The target is bacterial thiamine-phosphate synthase.

Target sequence: MHDLSSEIPTPITYLITSGELSAQDDFARTIDLIRRAVESGVSLIQIREKNLPARRLYELSCRAAEITNRSATRLLINDRADIARAAGADGVHLTSHSLKADVIRQAFGPDLLIGVSTHSLVEAGEARDAGADFVVFGPIFETPSKSIYGSPLGVECLREVVQALRPFPVIALGGITLDNFAQALEAGASGIAAIRLFTAAKDLPAVIESITHHKPARP

Starting binder sequence: VTNKQKKKFQKEMKKLGLNISDEEADESFKRVDDVSDENFNKFLSQLVAILAKVKPEDDPEEVLKKILEKTDDLKPNAEIVLIKLKEKLQ

The two are predicted to dock like this:
Amino acid sequence: MHDLSSEIPTPITYLITSGELSAQDDFARTIDLIRRAVESGVSLIQIREKNLPARRLYELSCRAAEITNRSATRLLINDRADIARAAGADGVHLTSHSLKADVIRQAFGPDLLIGVSTHSLVEAGEARDAGADFVVFGPIFETPSKSIYGSPLGVECLREVVQALRPFPVIALGGITLDNFAQALEAGASGIAAIRLFTAAKDLPAVIESITHHKPARP
Amino acid sequence: VTNKQKKKFQKEMKKLGLNISDEEADESFKRVDDVSDENFNKFLSQLVAILAKVKPEDDPEEVLKKILEKTDDLKPNAEIVLIKLKEKLQ
Repeated sequence: MHDLSSEIPTPITYLITSGELSAQDDFARTIDLIRRAVESGVSLIQIREKNLPARRLYELSCRAAEITNRSATRLLINDRADIARAAGADGVHLTSHSLKADVIRQAFGPDLLIGVSTHSLVEAGEARDAGADFVVFGPIFETPSKSIYGSPLGVECLREVVQALRPFPVIALGGITLDNFAQALEAGASGIAAIRLFTAAKDLPAVIESITHHKPARP
Repeated sequence: VTNKQKKKFQKEMKKLGLNISDEEADESFKRVDDVSDENFNKFLSQLVAILAKVKPEDDPEEVLKKILEKTDDLKPNAEIVLIKLKEKLQ
């Protein structure tokens, strides 16, 4: 089992790819994004490309791992732990449609990093107990696209989950922007996960610096 | 991947002592493109050849790499097969 909080400085920044690739697309833009994320000091990257067939996901994952393995940035692959391991990635990110964390842990051992998407305290607790190294909890804030994940859970719900699971890492996701990320960190989240905040950033190093050097408000 | 192809997969795995449920077969081919019977049978022959040679002392990570590199075009989800193989070899 990893101890994520001792291995990666908080606040954790977790870039999730946009899911825009289809089977015929080349990877040039995505690989460029990964290089820029590594250079900016992003903590975690998830390759989340739902429209790629497994062969293409494997190819992209191998190329991404070549980049991230030379750095402190950790690479996770959505859903497919077997691809993550074979490509030389650091871990897998599981959702409600994935095999459960305990099944993955049994198959791949303690060295694979396992993150799990969760939407309630019960789910987050179950993921921890099943052997996940961290959870992503959300959506915290409203998203600009029509929400397919239901109403936002809010900062107070995040605080309750963080408190209940302490010291287990809880990373906030959903509607996170430069205007609101501080609320999630002040609720006790170990980090911030996002798609557009990072993938569409005009100045990614500046976004990462803002988050990682955030100082909590004094009482 | 068709139900007929998944049933053939389950039958071949059973010959190797790996019991794969219908749900586990669905998971094994989740997000895998539709494929001709000829290409599916080629994949399945390659997979069977790899699994039949696995020894208890083999590194599971190297077995996984063989599965994903040698089973052209499909890249089935090998998680279930690895779980079952690990259980068998213990």

Nothing here has been assayed: all structures and all effects on binding are a model's predictions.

Q: The binder's Asp33 sits in a loop and only grazes the target's Pro53. What does the mutation D33V do?

A: Predicted binding is essentially unchanged, and the starting design remains the parent sequence, against which variants are compared. Val33 has no lasting contact with the target, so this position probably contributes little, although contacts shift elsewhere.

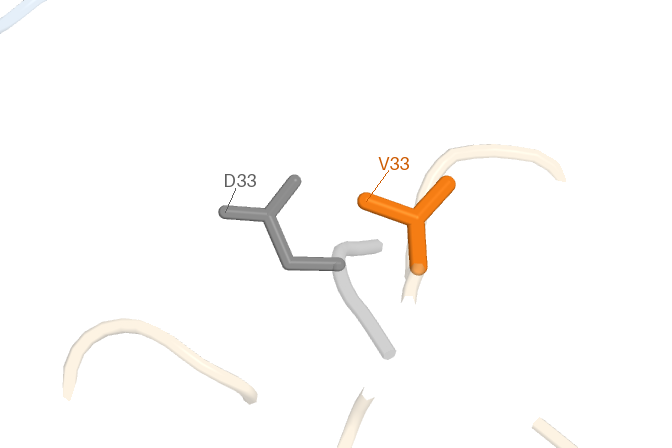
D33V, with the old binder laid onto the new pose, the old side chain gray and the new one orange; target residues, blue in close-ups, are too distant to appear here. Dashes in these pictures mark polar contacts in a single prediction; the text goes by what most predictions agree on, which may be fewer bonds.

Q: Asn77, in a binder loop, rests against the target's Arg80. How does N77D fare?

A: Predicted affinity falls, and Asn77 stays. The model cannot place this variant with confidence. An aspartate beside an arginine looks attractive, but the target's Asp82 is also nearby and may repel the added negative charge.

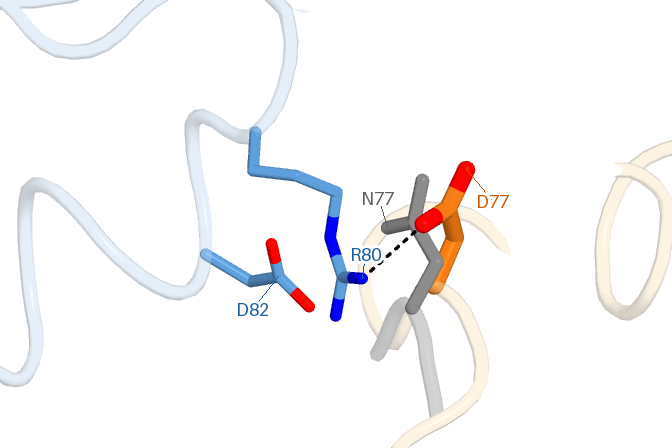
N77D with the target's Arg80 and Asp82.

Q: Ile80, on the binder's helix 5, touches the target's Leu99. What happens with I80L?

A: There is no appreciable predicted change, so the mutation is not kept. Leu80 makes no consistent target contact, which suggests that the isoleucine's contact with Leu99 is dispensable.

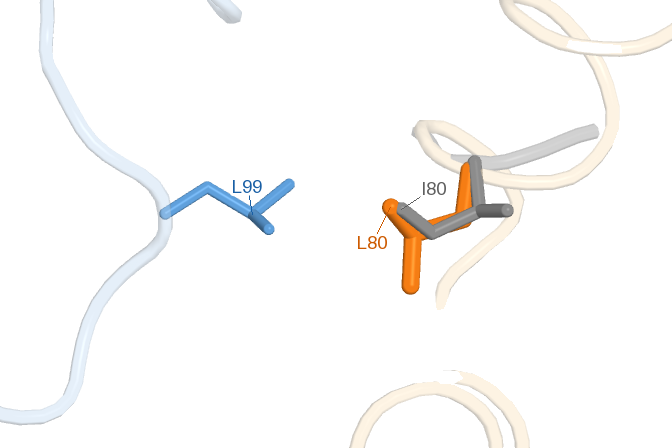
I80L beside the target's Leu99.

Q: Leu68, on the binder's helix 4, nestles against the target's Tyr58, Ile83 and Ala86. What follows from L68K?

A: The result is a predicted loss, and the leucine is retained. No reliable binding arrangement emerges for the variant. These target side chains form a largely nonpolar patch, where a lysine would probably shed water without finding a partner for its charge.

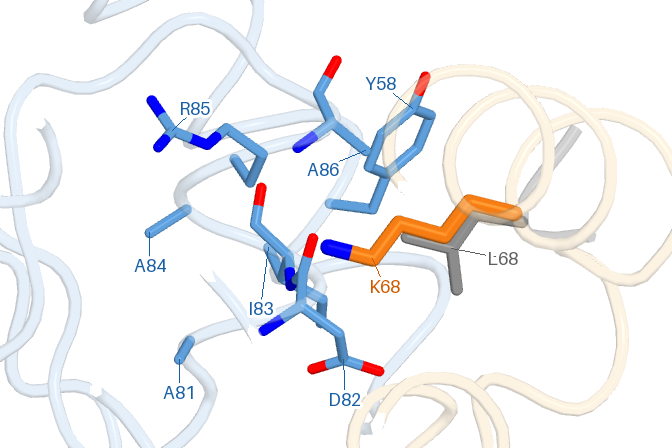
L68K laid onto the parent's pose, with the target's Tyr58, Ala81, Asp82, Ile83, Ala84, Arg85 and Ala86.

Q: The binder's loop residue Asp73 just brushes the target's Arg55. What is the effect of D73W?

A: Predicted binding is reduced, so Asp73 remains. The variant's position on the target is uncertain. The bulky tryptophan may fit this loop poorly, and it also removes a negative charge that could complement the arginine.

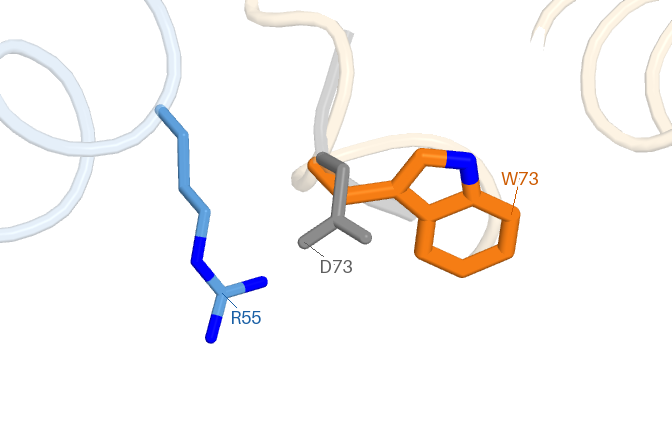
D73W laid onto the parent's pose, with the target's Arg55.

Q: Glu27, on the binder's helix 2, touches the target's Leu99 and lies near its Asp79. How does E27H compare?

A: Predicted affinity rises, and E27H enters the parent sequence. His27 keeps the contact with Leu99 but no longer holds a negative charge close to Asp79. The likely benefit is relief of repulsion, since a mostly neutral histidine can cover the same surface without opposing the target's carboxylate.

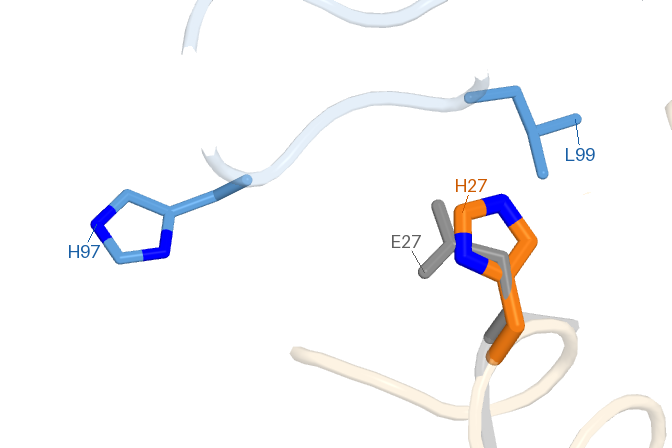
E27H with the target's His97 and Leu99.

Q: In this parent sequence, the binder's Ile83 on helix 5 meets the target's Ala107. What does I83M bring?

A: Predicted affinity holds about level, and the isoleucine stays. Met83 reaches the target's Val103 instead, while the binder's Leu68 loses touch with the target's Tyr58. Trading one nonpolar contact for another appears to offer no net advantage.

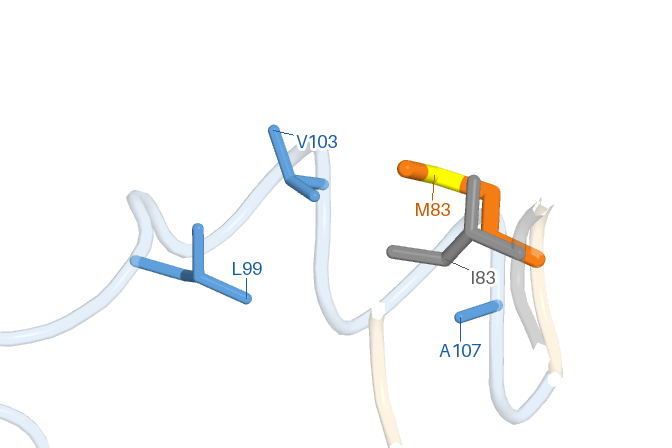
I83M with the target's Leu99, Val103 and Ala107.

Q: The binder's Pro76, in a loop, hydrogen-bonds through its backbone to the target's Arg80. What comes of P76F?

A: The predicted gain is large, and P76F is carried forward with E27H. Phe76 keeps the backbone bond, but its ring adds no target contact. Nearby, the binder's Asp73 gains contact with the target's Pro53 and a hydrogen bond to the backbone of its Arg55. The binder's Glu79 gains a backbone bond to the target's Asp82 but leaves its Phe108, and the binder's Lys75 leaves the target's Ala54 and Arg55. The effect is probably indirect: replacing a rigid proline with an aromatic residue may let the loop settle into a more suitable shape.

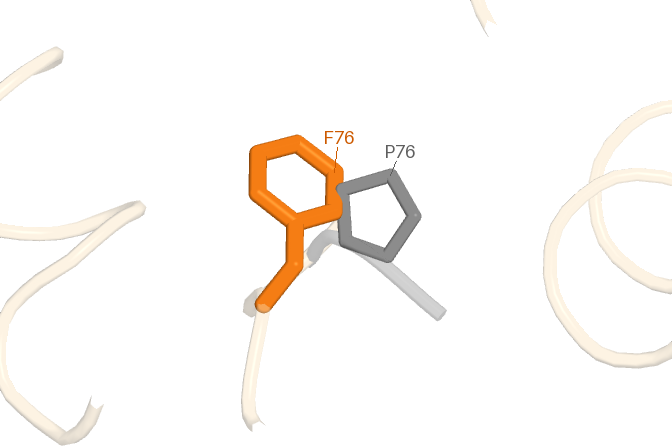
P76F, with no target residue near enough to be drawn.

Q: The binder's Leu68 now lies against the target's Tyr58 and Ile83. How does L68R turn out?

A: Predicted affinity falls sharply, and the variant is set aside. As with lysine, the model finds no dependable arrangement for the complex. Both results suggest that a long, positively charged side chain is a poor match for this nonpolar patch.

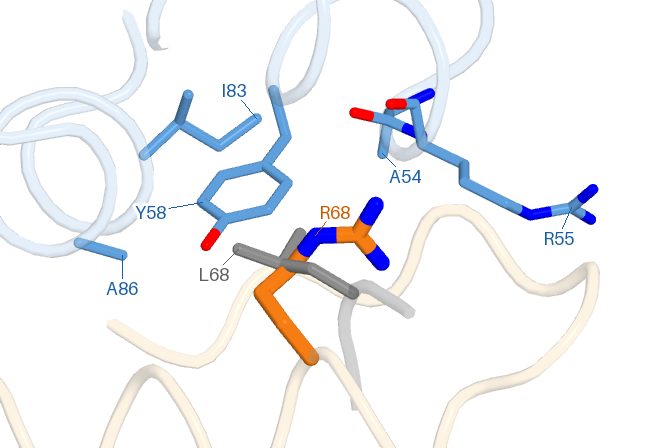
L68R with the target's Ala54, Arg55, Tyr58, Ile83 and Ala86.

Q: Leu82, on the binder's helix 5, contacts the target's Asp82 and Phe108. What does L82Y do?

A: Predicted binding is improved, and L82Y joins E27H and P76F in the parent sequence. Tyr82 stays against Phe108 and gives up Asp82, which the binder's Ala78 now touches. The gain comes despite the loss of a salt bridge from the binder's Glu61 to the target's Arg85. An aromatic ring plausibly suits Phe108 better than leucine does.

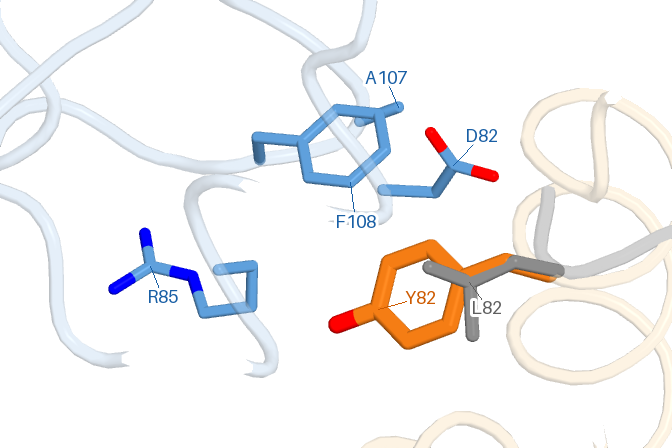
L82Y with the target's Asp82, Arg85, Ala107 and Phe108.

Q: The binder's Phe76 holds the target's Arg80 by a backbone hydrogen bond. What happens with F76Q?

A: A large predicted loss follows, so Phe76 is kept. Gln76 lacks that bond and only skims the target's Ala54 and Arg80. The backbone bond between the binder's Leu74 and the target's Ala54 also disappears. Simply being rid of proline therefore seems insufficient, and the aromatic ring may help hold the loop in shape.

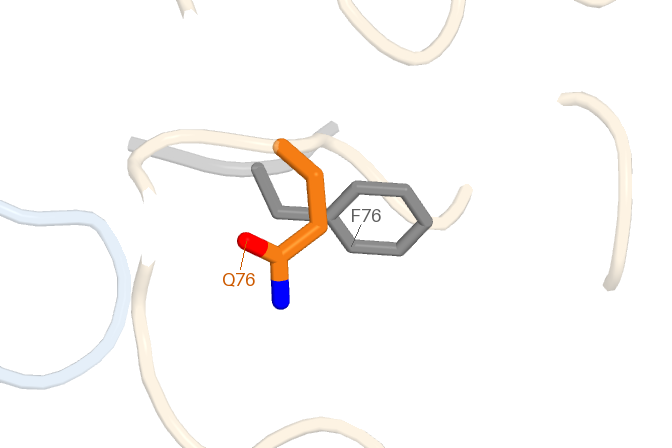
F76Q, with no target residue within drawing distance.

Q: Glu69, on the binder's helix 4, touches and hydrogen-bonds to the target's Tyr58, and its backbone bonds to the target's Arg55. How does E69Q fare?

A: Predicted binding stays much the same, and the parent sequence keeps its glutamate. Gln69 still leans on Tyr58 but makes neither hydrogen bond. A new salt bridge between the binder's Asp73 and the target's Arg55 may compensate.

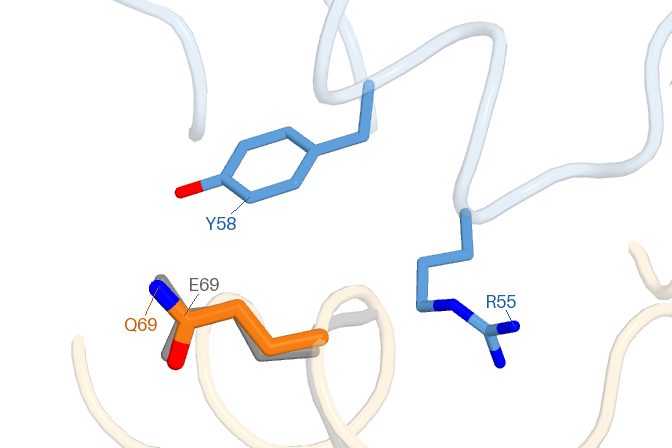
E69Q with the target's Arg55 and Tyr58.

Q: What about F76Y, at the binder loop position whose backbone bonds to the target's Arg80?

A: The mutation is about neutral for predicted affinity and is not adopted. Tyr76 preserves the bond, although the binder's Glu69 loses its backbone bond to the target's Arg55. That tyrosine matches phenylalanine, while proline and glutamine trail far behind, supports a structural role for the aromatic ring.

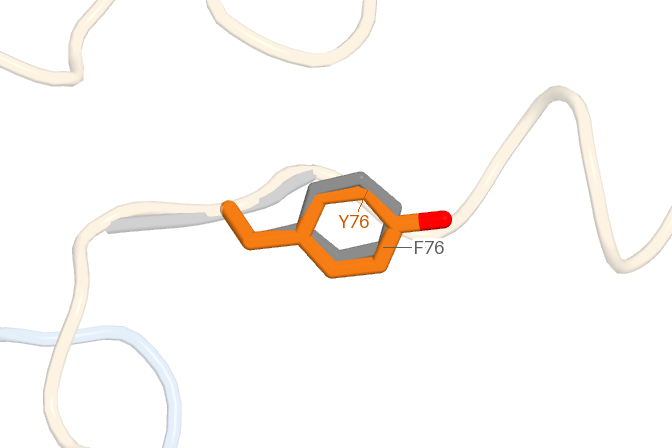
F76Y, with no target residue close enough to show.

Q: Glu79, on the binder's helix 5, hydrogen-bonds to the backbone of the target's Ala81 and touches the target's Leu99 and like-charged Asp82. What is the effect of E79K?

A: Predicted binding is greatly reduced, and the glutamate stays. Lys79 forms a salt bridge with the target's Asp79 and bonds to its backbone, while contacting the target's Asp82, Leu99 and Phe108. However, the bond to Ala81 is gone, as is the salt bridge from the binder's Lys30 to Asp79. The lysine may take over an existing partner while sacrificing a backbone bond that suits a carboxylate, at a cost greater than any relief of repulsion.

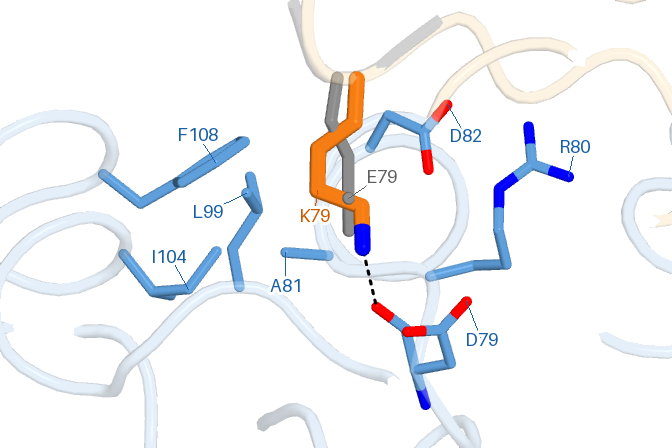
E79K with the target's Asp79, Arg80, Ala81, Asp82, Leu99, Ile104 and Phe108.

Q: The binder's Ile83 still sits against the target's Ala107. How does I83F compare?

A: Predicted affinity falls, leaving the parent sequence as it is. Phe83 touches both Ala107 and the target's Gln106, while the binder's Lys75 parts from the target's Asn51. The contacts do not clearly explain the loss. Perhaps a rigid ring is harder to accommodate here than isoleucine or flexible methionine.

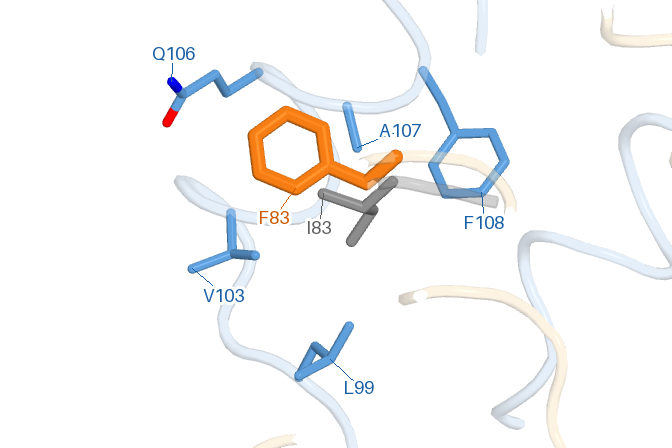
I83F with the target's Leu99, Val103, Gln106, Ala107 and Phe108.

Q: Leu64, on the binder's helix 4, meets the target's Asp82 and Ala86. What does L64I do?

A: Predicted binding is effectively unchanged, and Leu64 remains. Ile64 touches only Asp82, while the binder's Leu68 gains contact with the target's Ala54 and a backbone bond to its Arg55. The helix seems able to absorb this small change in side-chain shape.

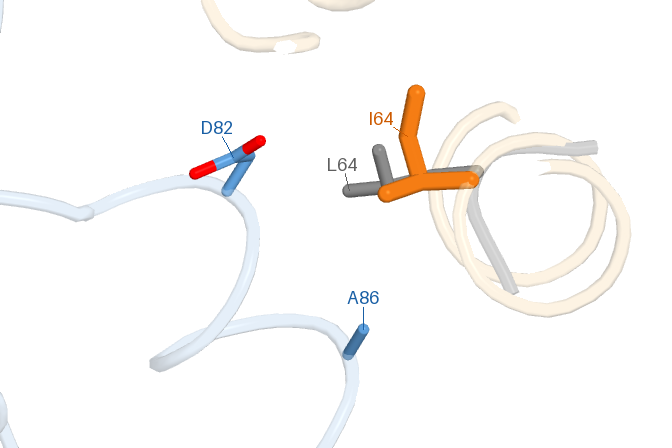
L64I with the target's Asp82 and Ala86.

Q: Which variant ranks highest overall?

A: It is the one combining E27H, P76F and L82Y, which shows a large predicted gain over the start and a confidently modelled interface.

Its sequence is: VTNKQKKKFQKEMKKLGLNISDEEADHSFKRVDDVSDENFNKFLSQLVAILAKVKPEDDPEEVLKKILEKTDDLKFNAEIVYIKLKEKLQ

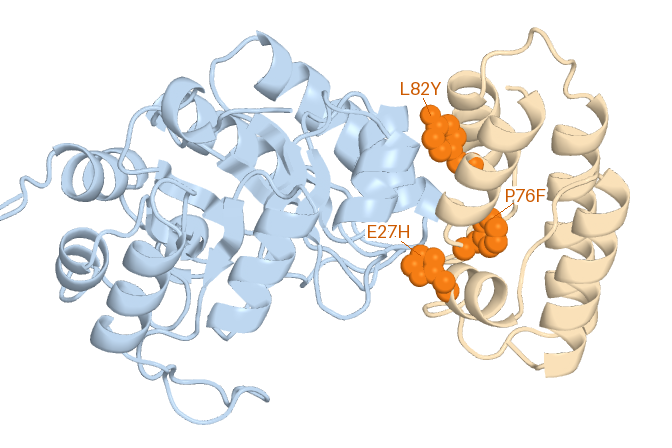
The whole final complex, with the target pale blue, the binder pale orange and the side chains that differ from the start as orange spheres.

Q: What does this target want from a binder?

A: The predictions favor an interface built mainly from helix 4, helix 5 and the loop between them. They favor a nonpolar leucine at binder position 68 against the target's Tyr58 and Ile83, and a tyrosine at 82 against the target's Phe108. Position 79 does better with glutamate, which bonds to the target's backbone, and position 27 with histidine rather than an acid near the target's Asp79. In the loop, the preferred residues are aspartate at 73, asparagine at 77 and phenylalanine or tyrosine at 76, where the ring probably supports backbone hydrogen bonds to the target. Conservative mutations at 64, 69, 80 and 83 make little predicted difference.

The predictions argue against a positive charge at binder position 68 or 79, a negative charge at 27 or 77, proline or glutamine at 76, and a bulky aromatic side chain at 73 or 83.